# Minibinder variants against N(4)-acetylcytidine amidohydrolase

The target is N(4)-acetylcytidine amidohydrolase from Serratia proteamaculans.

Target sequence: MSREITFFSRFEQDILAGRKTITIRDASESHFQPGEVLRVSRNEDNVFFCQIEVLSVTPVRLDGLTEQHARQENMSLGELKQVIKEIYPGLDELFVITFAKR

The site spans helices, strands and loops. It includes the target's hydrophobic Phe8, Val83, Ile87 and Tyr88, its basic Arg10, Lys20 and Arg25, and its acidic Asp26, Glu44, Asp45 and Glu86.

Starting minibinder, 87 residues: GEREVTPEQRREGLRRALEVLRSFGRGYGALEADLRRAFREARTHKELRRRLRQAFRFARRRQPREARRLHELFYAVFYALIFLFNV

In silico complex, binder last:
């Protein structure tokens, strides 16, 4: 079970500021439990920058993503869906991990 | 569980990475060769990230006075590789 998670550096300031409080992952990263504290590193260079506490992990379908999810990701909803299709080609079952920065 | 690099991701990813590299100018031939090798040889997304990080470490060793420029280039390349994203 992993105690670590990564984000692209473009999200670092949003996470630190509390503006980004969700991440959308596939099943391989859906095993975190509410209350679990994760170490967060930049995806690009593995440099640690904070810890987050998992609040919930909720399944969502690709067509169930909303404008609020997109605002959290600093994208339009169309852009978010397109990006997810590139990250997870052919995948429809996703998981919204809601978290709070520690 | 690790995701493998698909043929399309390999081809399109390399194309995008080289486009970014060339937009930063000339003089990065050794880095280009390392990027081509990384995309050719990496089997998984995790391995590709590792090889890309390694290629840029080598580039910094070759041109230590270009560290800021290479830092910008590293992130621009990663940003172009959307399939490696976490959202």
């Amino acid at each position: 079970m992993s105690r670590e998670i990564t984000f692209f550096s473009r999200f670092e300031q949003d996470i630190l500021a509390g503006r980004k409080t969700i991440t959308i992952r596939d099943a391989s990263e859906s095993h975190f439990q509410p209350g679990e504290v994760l170490r967060v590193s930049r995806n690009e260079d593995n440099v640690f920058f904070c810890q987050i506490e998992v609040l919930s992990v909720t399944p969502v379908r690709l067509d169930g993503l909303t404008e609020q999810h997109a605002r959290q990701e600093n994208m339009s909803l169309g852009e978010l869906k397109q990006v997810i299709k590139e990250i997870y080609p052919g995948l429809d079952e996703l998981f919204v991990i809601t978290f709070a920065k520690r | 569980g690790e995701r493998e690099v698909t043929p399309e991701q390999r081809r399109e990813g390399l194309r995008r990475a080289l486009e970014v590299l060339r937009s930063f100018g000339r003089g990065y031939g050794a880095l280009e060769a390392d990027l081509r090798r990384a995309f050719r040889e990496a089997r998984t997304h995790k391995e590709l990230r590792r090889r890309l990080r390694q290629a840029f470490r080598f580039a910094r060793r070759r041109q230590p006075r270009e560290a800021r420029r290479l830092h910008e280039l590293f992130y621009a390349v990663f940003y172009a590789l959307i399939f490696l994203f976490n959202v």

The binder meets this site mainly through helix 4 and the C-terminal loop that follows it. All structures and binding effects here are computed predictions rather than laboratory measurements. Each variant is made from the running best, initially the starting design, and compared with it. Replacements always refer to the binder.

## 1. Y75D

Binding is evaluated for Y75D, which is predicted to neither help nor hurt. On helix 4, binder Tyr75 rests against target Glu44 and hydrogen bonds to target Asp45, whereas aspartate makes no lasting contact. A new backbone hydrogen bond from binder Leu84 to target Asn43 may offset the loss. The starting design remains the running best.

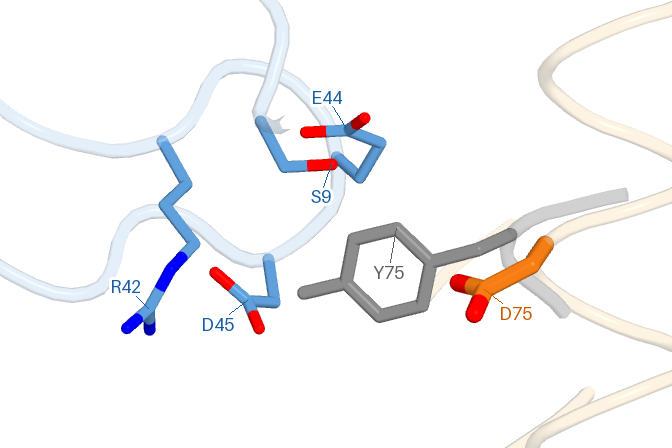
Y75D with the old side chain in gray, the new one in orange, and target Ser9, Arg42, Glu44 and Asp45 in blue. These views use one predicted model apiece and draw its polar contacts as dashes; the text goes by what most predictions agree on, which may be fewer bonds.

## 2. F74Y

The replacement modeled here is F74Y, and it appears to impair binding. Tyrosine preserves this helix 4 position's contact with target Glu44 and adds a hydrogen bond to that residue's backbone. Elsewhere, the binder gains contacts near its N-terminus, while its Val87 loses target Ile84. These changes do not clearly explain the decline, and Phe74 stays.

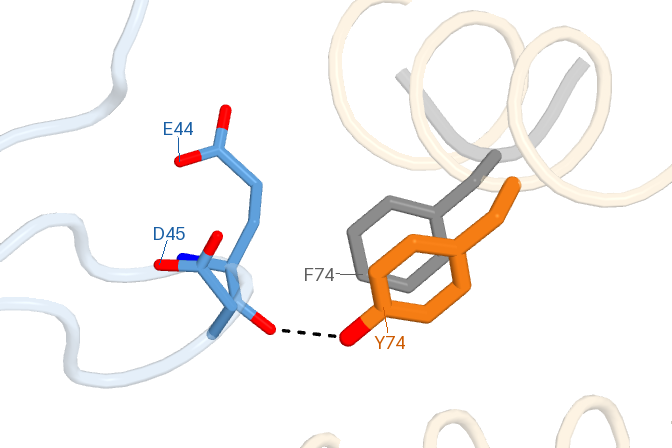
F74Y beside target Glu44 and Asp45.

## 3. F85Q

The predicted effect of F85Q is to strengthen binding greatly. In the binder's C-terminal loop, glutamine lies against target Phe8 and Ile87 as phenylalanine does, and it also hydrogen bonds to target Arg10. Its methylenes and amide tip probably suit a spot where hydrophobic groups border a positive charge. Although binder Arg16 loses its salt bridge to target Glu86, this variant becomes the running best.

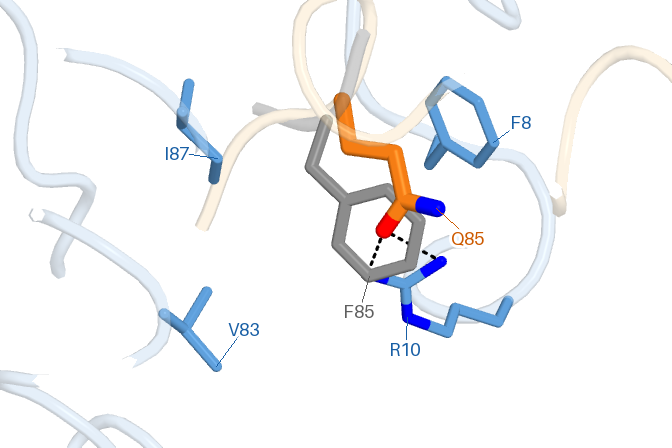
F85Q among target Phe8, Arg10, Val83 and Ile87.

## 4. R3G/N86M

Binding is evaluated for R3G/N86M, which is predicted to hurt it severely. In the running best, the binder's N-terminal Arg3 forms a salt bridge with target Asp26, hydrogen bonds to the backbone of target Ile87 and touches target Tyr88. At the binder's other end, Asn86 hydrogen bonds to the target backbone at Thr6 and Phe8.

Neither glycine nor methionine offers equivalent polar groups. The variant cannot be placed reliably on the target, so its contacts are unknown, and the blame cannot be divided. Neither replacement is kept.

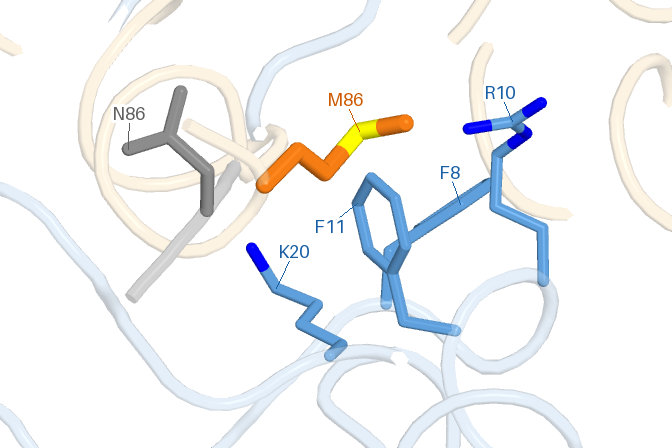
N86M, with the old binder laid onto the new pose, near target Phe8, Arg10, Phe11 and Lys20.

## 5. Q85F/N86F

Modeled next is Q85F/N86F, and it appears to impair binding sharply. The binder's C-terminal loop gives up the amides that bond to target Arg10 and the target backbone, and no trustworthy arrangement of the complex emerges. Reversing variant 3 could account for a large loss by itself, so the cost of N86F is uncertain. Gln85 and Asn86 stay in the binder.

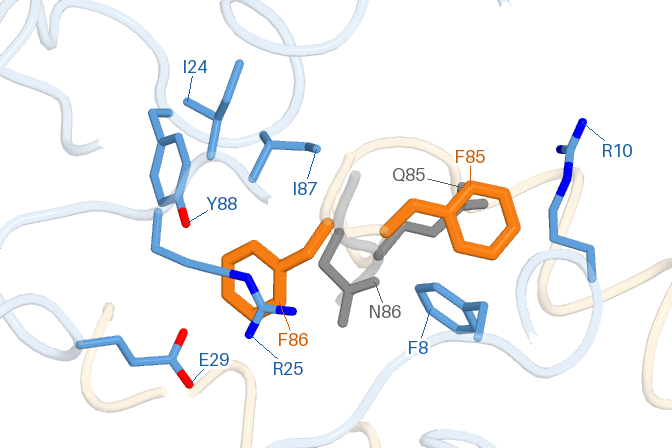
Q85F/N86F with target residues including Phe8, Arg10, Arg25 and Ile87.

## 6. F74Q/Y75M

What F74Q/Y75M does to predicted binding is strengthen it. On helix 4, binder Gln74 trades ring packing against target Glu44 for a hydrogen bond to its backbone. Binder Met75 still leans on Glu44 but lacks tyrosine's hydrogen bond to target Asp45. On helix 3, binder Arg53 gains a hydrogen bond to the backbone of target Asn43 and contact with target Asn46.

The flexible pair may let both helices settle against this polar loop, though neither replacement can be credited alone. Both are carried forward.

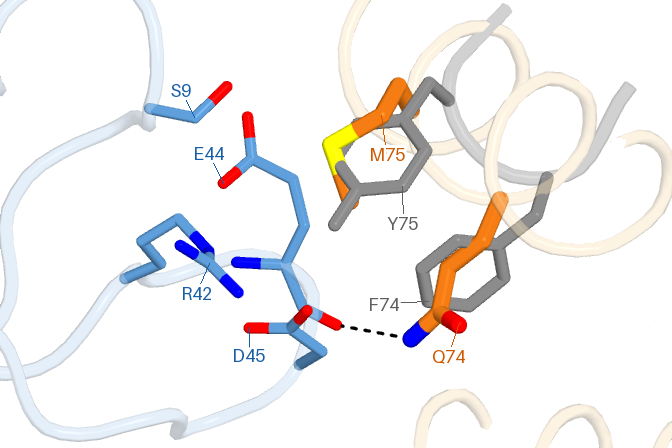
F74Q/Y75M beside target Ser9, Arg42, Glu44 and Asp45.

## 7. R3L/R49L

Evaluation of R3L/R49L predicts that it hurts binding. Binder Leu3 keeps contact with target Tyr88 but cannot reproduce arginine's salt bridge to target Asp26 or its backbone-directed hydrogen bond. Position 49, on binder helix 3, only grazes target Asn43 either way. The losses at position 3 are the likelier cause, although binder Gln85 also loses its bond to target Arg10. The pair is dropped.

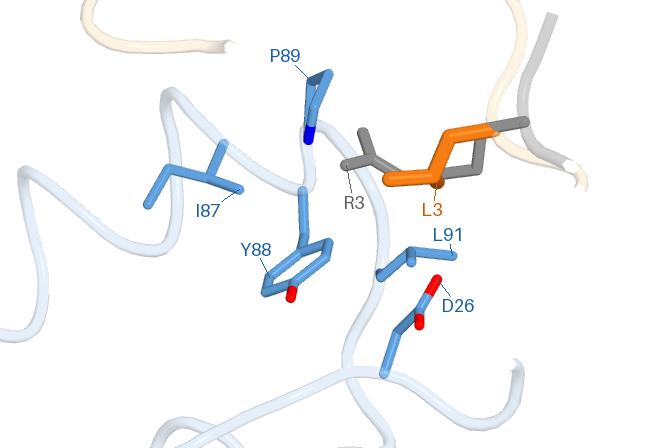
R3L near target Asp26, Ile87, Tyr88 and Pro89.

## 8. I82S/L84F

The pair modeled here is I82S/L84F, and it appears to impair binding. In the binder's C-terminal loop, Ser82 keeps contact with target Glu86 and adds a hydrogen bond to its backbone, while Phe84 meets target Phe8 more fully than leucine does. However, binder Arg3 loses its hold on target Ile87 and Tyr88, which may outweigh the local gains. The running best is unchanged.

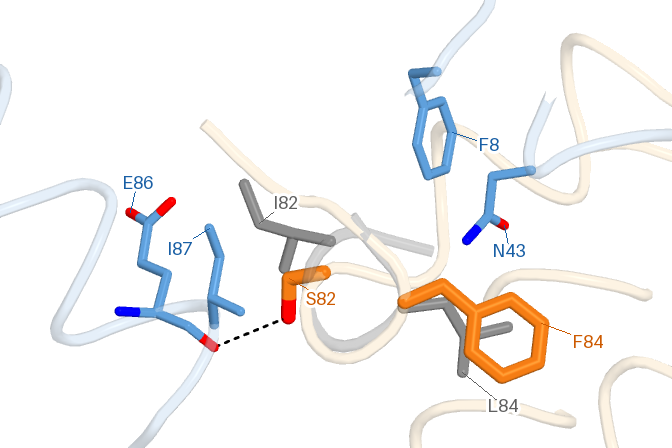
I82S/L84F with target Phe8, Asn43, Glu86 and Ile87.

## 9. G27D

G27D is expected to leave binding about as it is. This binder loop position has no persistent contact with the target as either glycine or aspartate, which probably explains why the added charge matters little. The replacement is not kept.

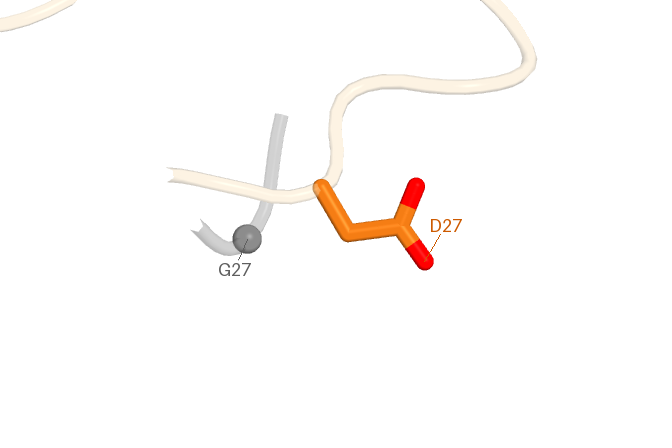
G27D, with no target residue close enough to be drawn.

## 10. R49K/Y79E

Binding is evaluated for R49K/Y79E, which is predicted to help. On helix 4, binder Tyr79 only brushes target Phe8 and Arg10, whereas glutamate forms a salt bridge with that arginine. Binder Lys49, like the residue it replaces, hardly reaches target Asn43. The new charge pair is the likelier source of the gain, though it is not tested alone. Both replacements enter the running best.

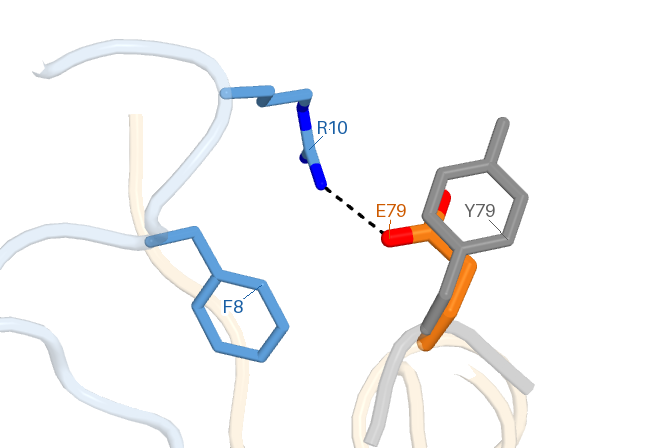
Y79E beside target Phe8 and Arg10.

## 11. R3G/F83K

When R3G/F83K is modeled, it appears to impair binding greatly. Glycine removes binder Arg3's contacts with target Asp26, Ile87 and Tyr88. In the C-terminal loop, binder Lys83 hydrogen bonds to the backbone of target Ile87 and touches target Pro89, where phenylalanine makes little contact. Losing the arginine plausibly dominates, in line with variants 4 and 7, but a cost from lysine cannot be excluded. Neither is retained.

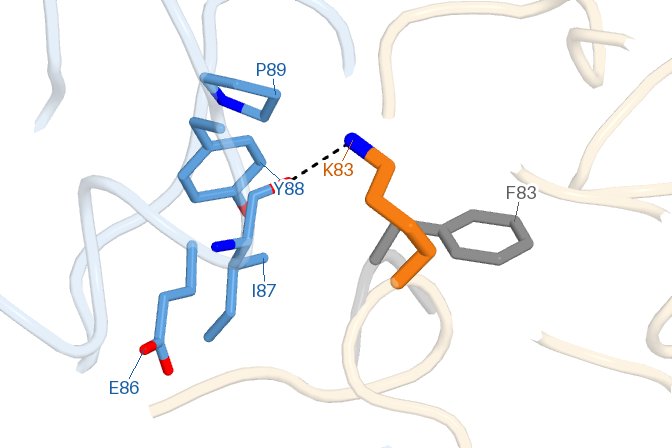
F83K near target Glu86, Ile87, Tyr88 and Pro89.

## 12. Q74N/Q85W

The computed effect of Q74N/Q85W is to weaken binding greatly. Binder Asn74, a methylene shorter than glutamine, loses the hydrogen bond to the backbone of target Glu44. Binder Trp85 retains target Phe8 but loses target Ile87 and Arg10, and neighboring binder Asn86 no longer bonds to target Thr6. Too little reach at one position and too much bulk at the other may both contribute. The running best stands.

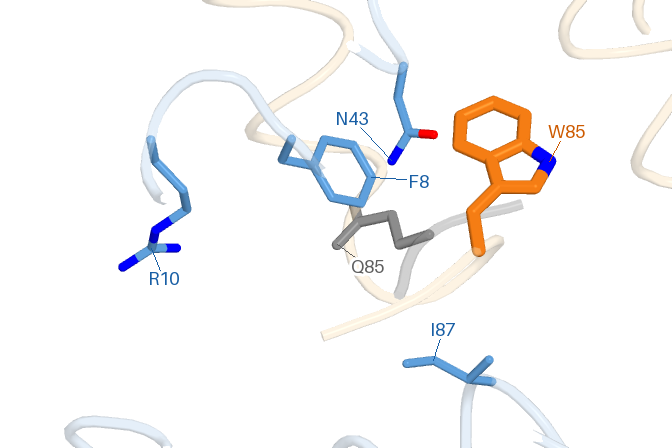
Q85W among target Phe8, Arg10, Asn43 and Ile87.

## 13. K49Q/Q85I

Evaluation of K49Q/Q85I predicts that it hurts binding. Binder Ile85 still sits against target Phe8 and Ile87, but its side chain cannot hydrogen bond to target Arg10. Binder position 49 remains at the fringe of the interface. This suggests that hydrophobic contact supplies only part of glutamine's value at position 85. Neither replacement is kept.

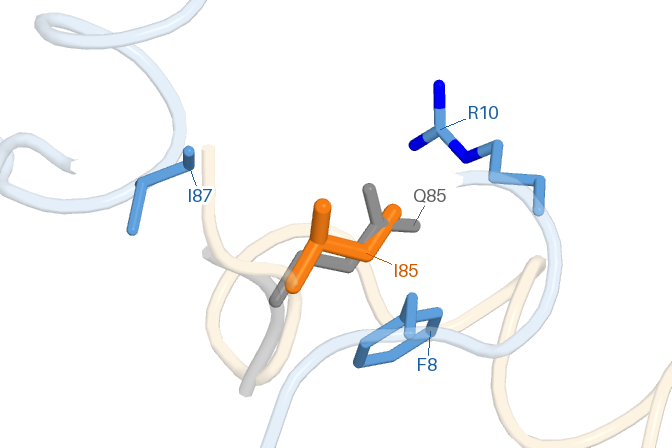
Q85I with target Phe8, Arg10 and Ile87.

## 14. M75F

Modeled in this case is M75F, and it appears to leave binding essentially unaffected. Binder Met75 touches target Glu44, while the larger ring also reaches target Ser9, Arg42 and Asp45. Together with variant 1, this suggests a tolerant position where broader contact brings little benefit. Methionine stays.

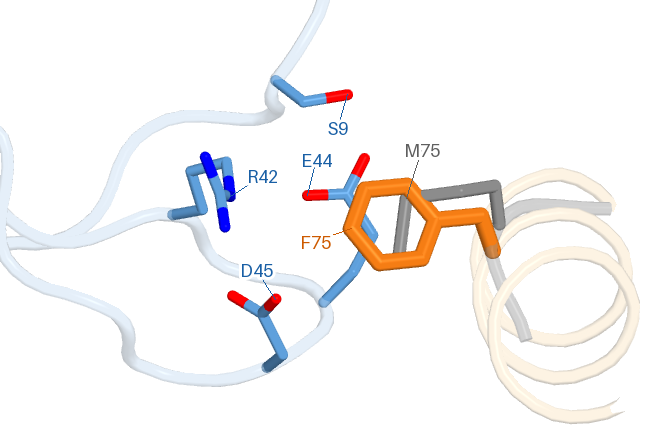
M75F beside target Ser9, Arg42, Glu44 and Asp45.

## 15. I82H

What I82H does to predicted binding is weaken it. Binder Ile82 rests against target Glu86, whereas histidine only skims target Glu86 and Ile87. Binder Arg3 also loses its salt bridge to target Asp26, and binder Glu79 comes near the like charge of target Glu44. A poorer local fit may therefore shift the wider interface. Isoleucine stays.

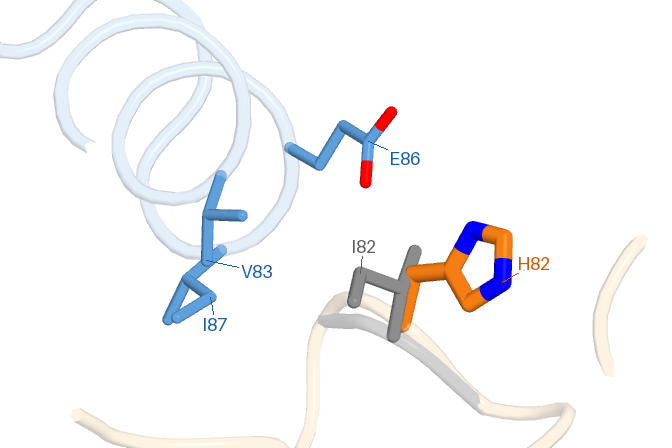
I82H near target Val83, Glu86 and Ile87.

## 16. F78M/Q85D

Binding is evaluated for F78M/Q85D, which is predicted to hurt it. On helix 4, binder Met78 preserves phenylalanine's contacts with target Phe8 and Glu44. Binder Asp85 keeps glutamine's packing and forms a salt bridge with target Arg10, but binder Glu79 loses its own bridge to that residue. The carboxylates may compete for the arginine, although removing the ring at position 78 could also matter. The pair is dropped.

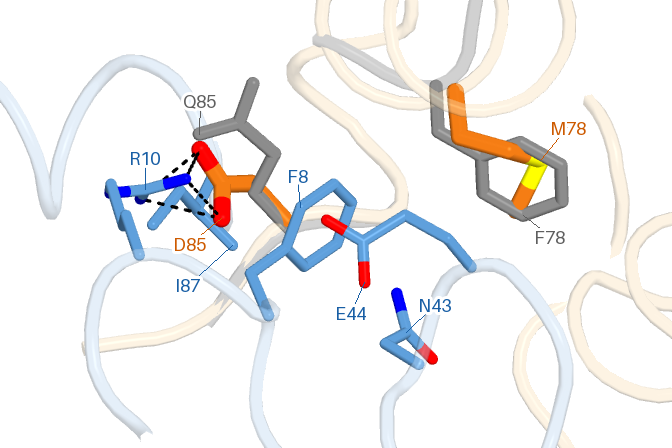
F78M/Q85D with target Phe8, Arg10, Asn43, Glu44 and Ile87.

## The overall best design

Variant 10 ranks highest and carries R49K/F74Q/Y75M/Y79E/F85Q relative to the start. Its predicted binding is far better than the starting design's, and its interface is modeled with confidence.

Final sequence: GEREVTPEQRREGLRRALEVLRSFGRGYGALEADLRRAFREARTHKELKRRLRQAFRFARRRQPREARRLHELQMAVFEALIFLQNV

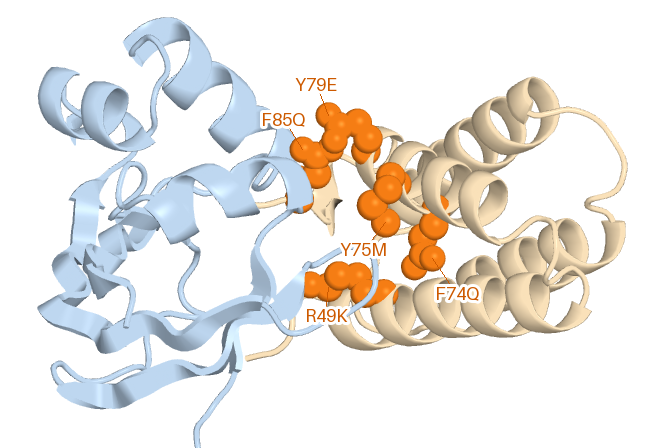
The whole final complex, with the target in pale blue, the binder in pale orange and side chains that differ from the start as orange spheres.

## What this target wants from a binder

The predictions most clearly favor glutamine at binder position 85, where a neutral amide can bond to target Arg10 while the side chain touches target Phe8 and Ile87. They also favor glutamate at binder position 79 to pair with the same arginine, and glutamine at 74 to reach the backbone of target Glu44. At the binder's ends, they favor keeping Arg3 for target Asp26 and Asn86 for the target backbone at Thr6 and Phe8. Apart from position 85, these preferences rest on paired replacements.

Binder Ile82 and Phe78 supply nonpolar packing in the best design. Binder Arg53 and Val87 also contribute contacts but are never varied, while positions 27 and 75 tolerate the replacements tried.

The predictions argue against hydrophobic side chains at binder position 85, an acid there alongside Glu79, tyrosine at 74 and histidine at 82. More broadly, they favor adding a contact only when the interactions of binder Arg3, Glu79, Gln85 and Asn86 survive the change.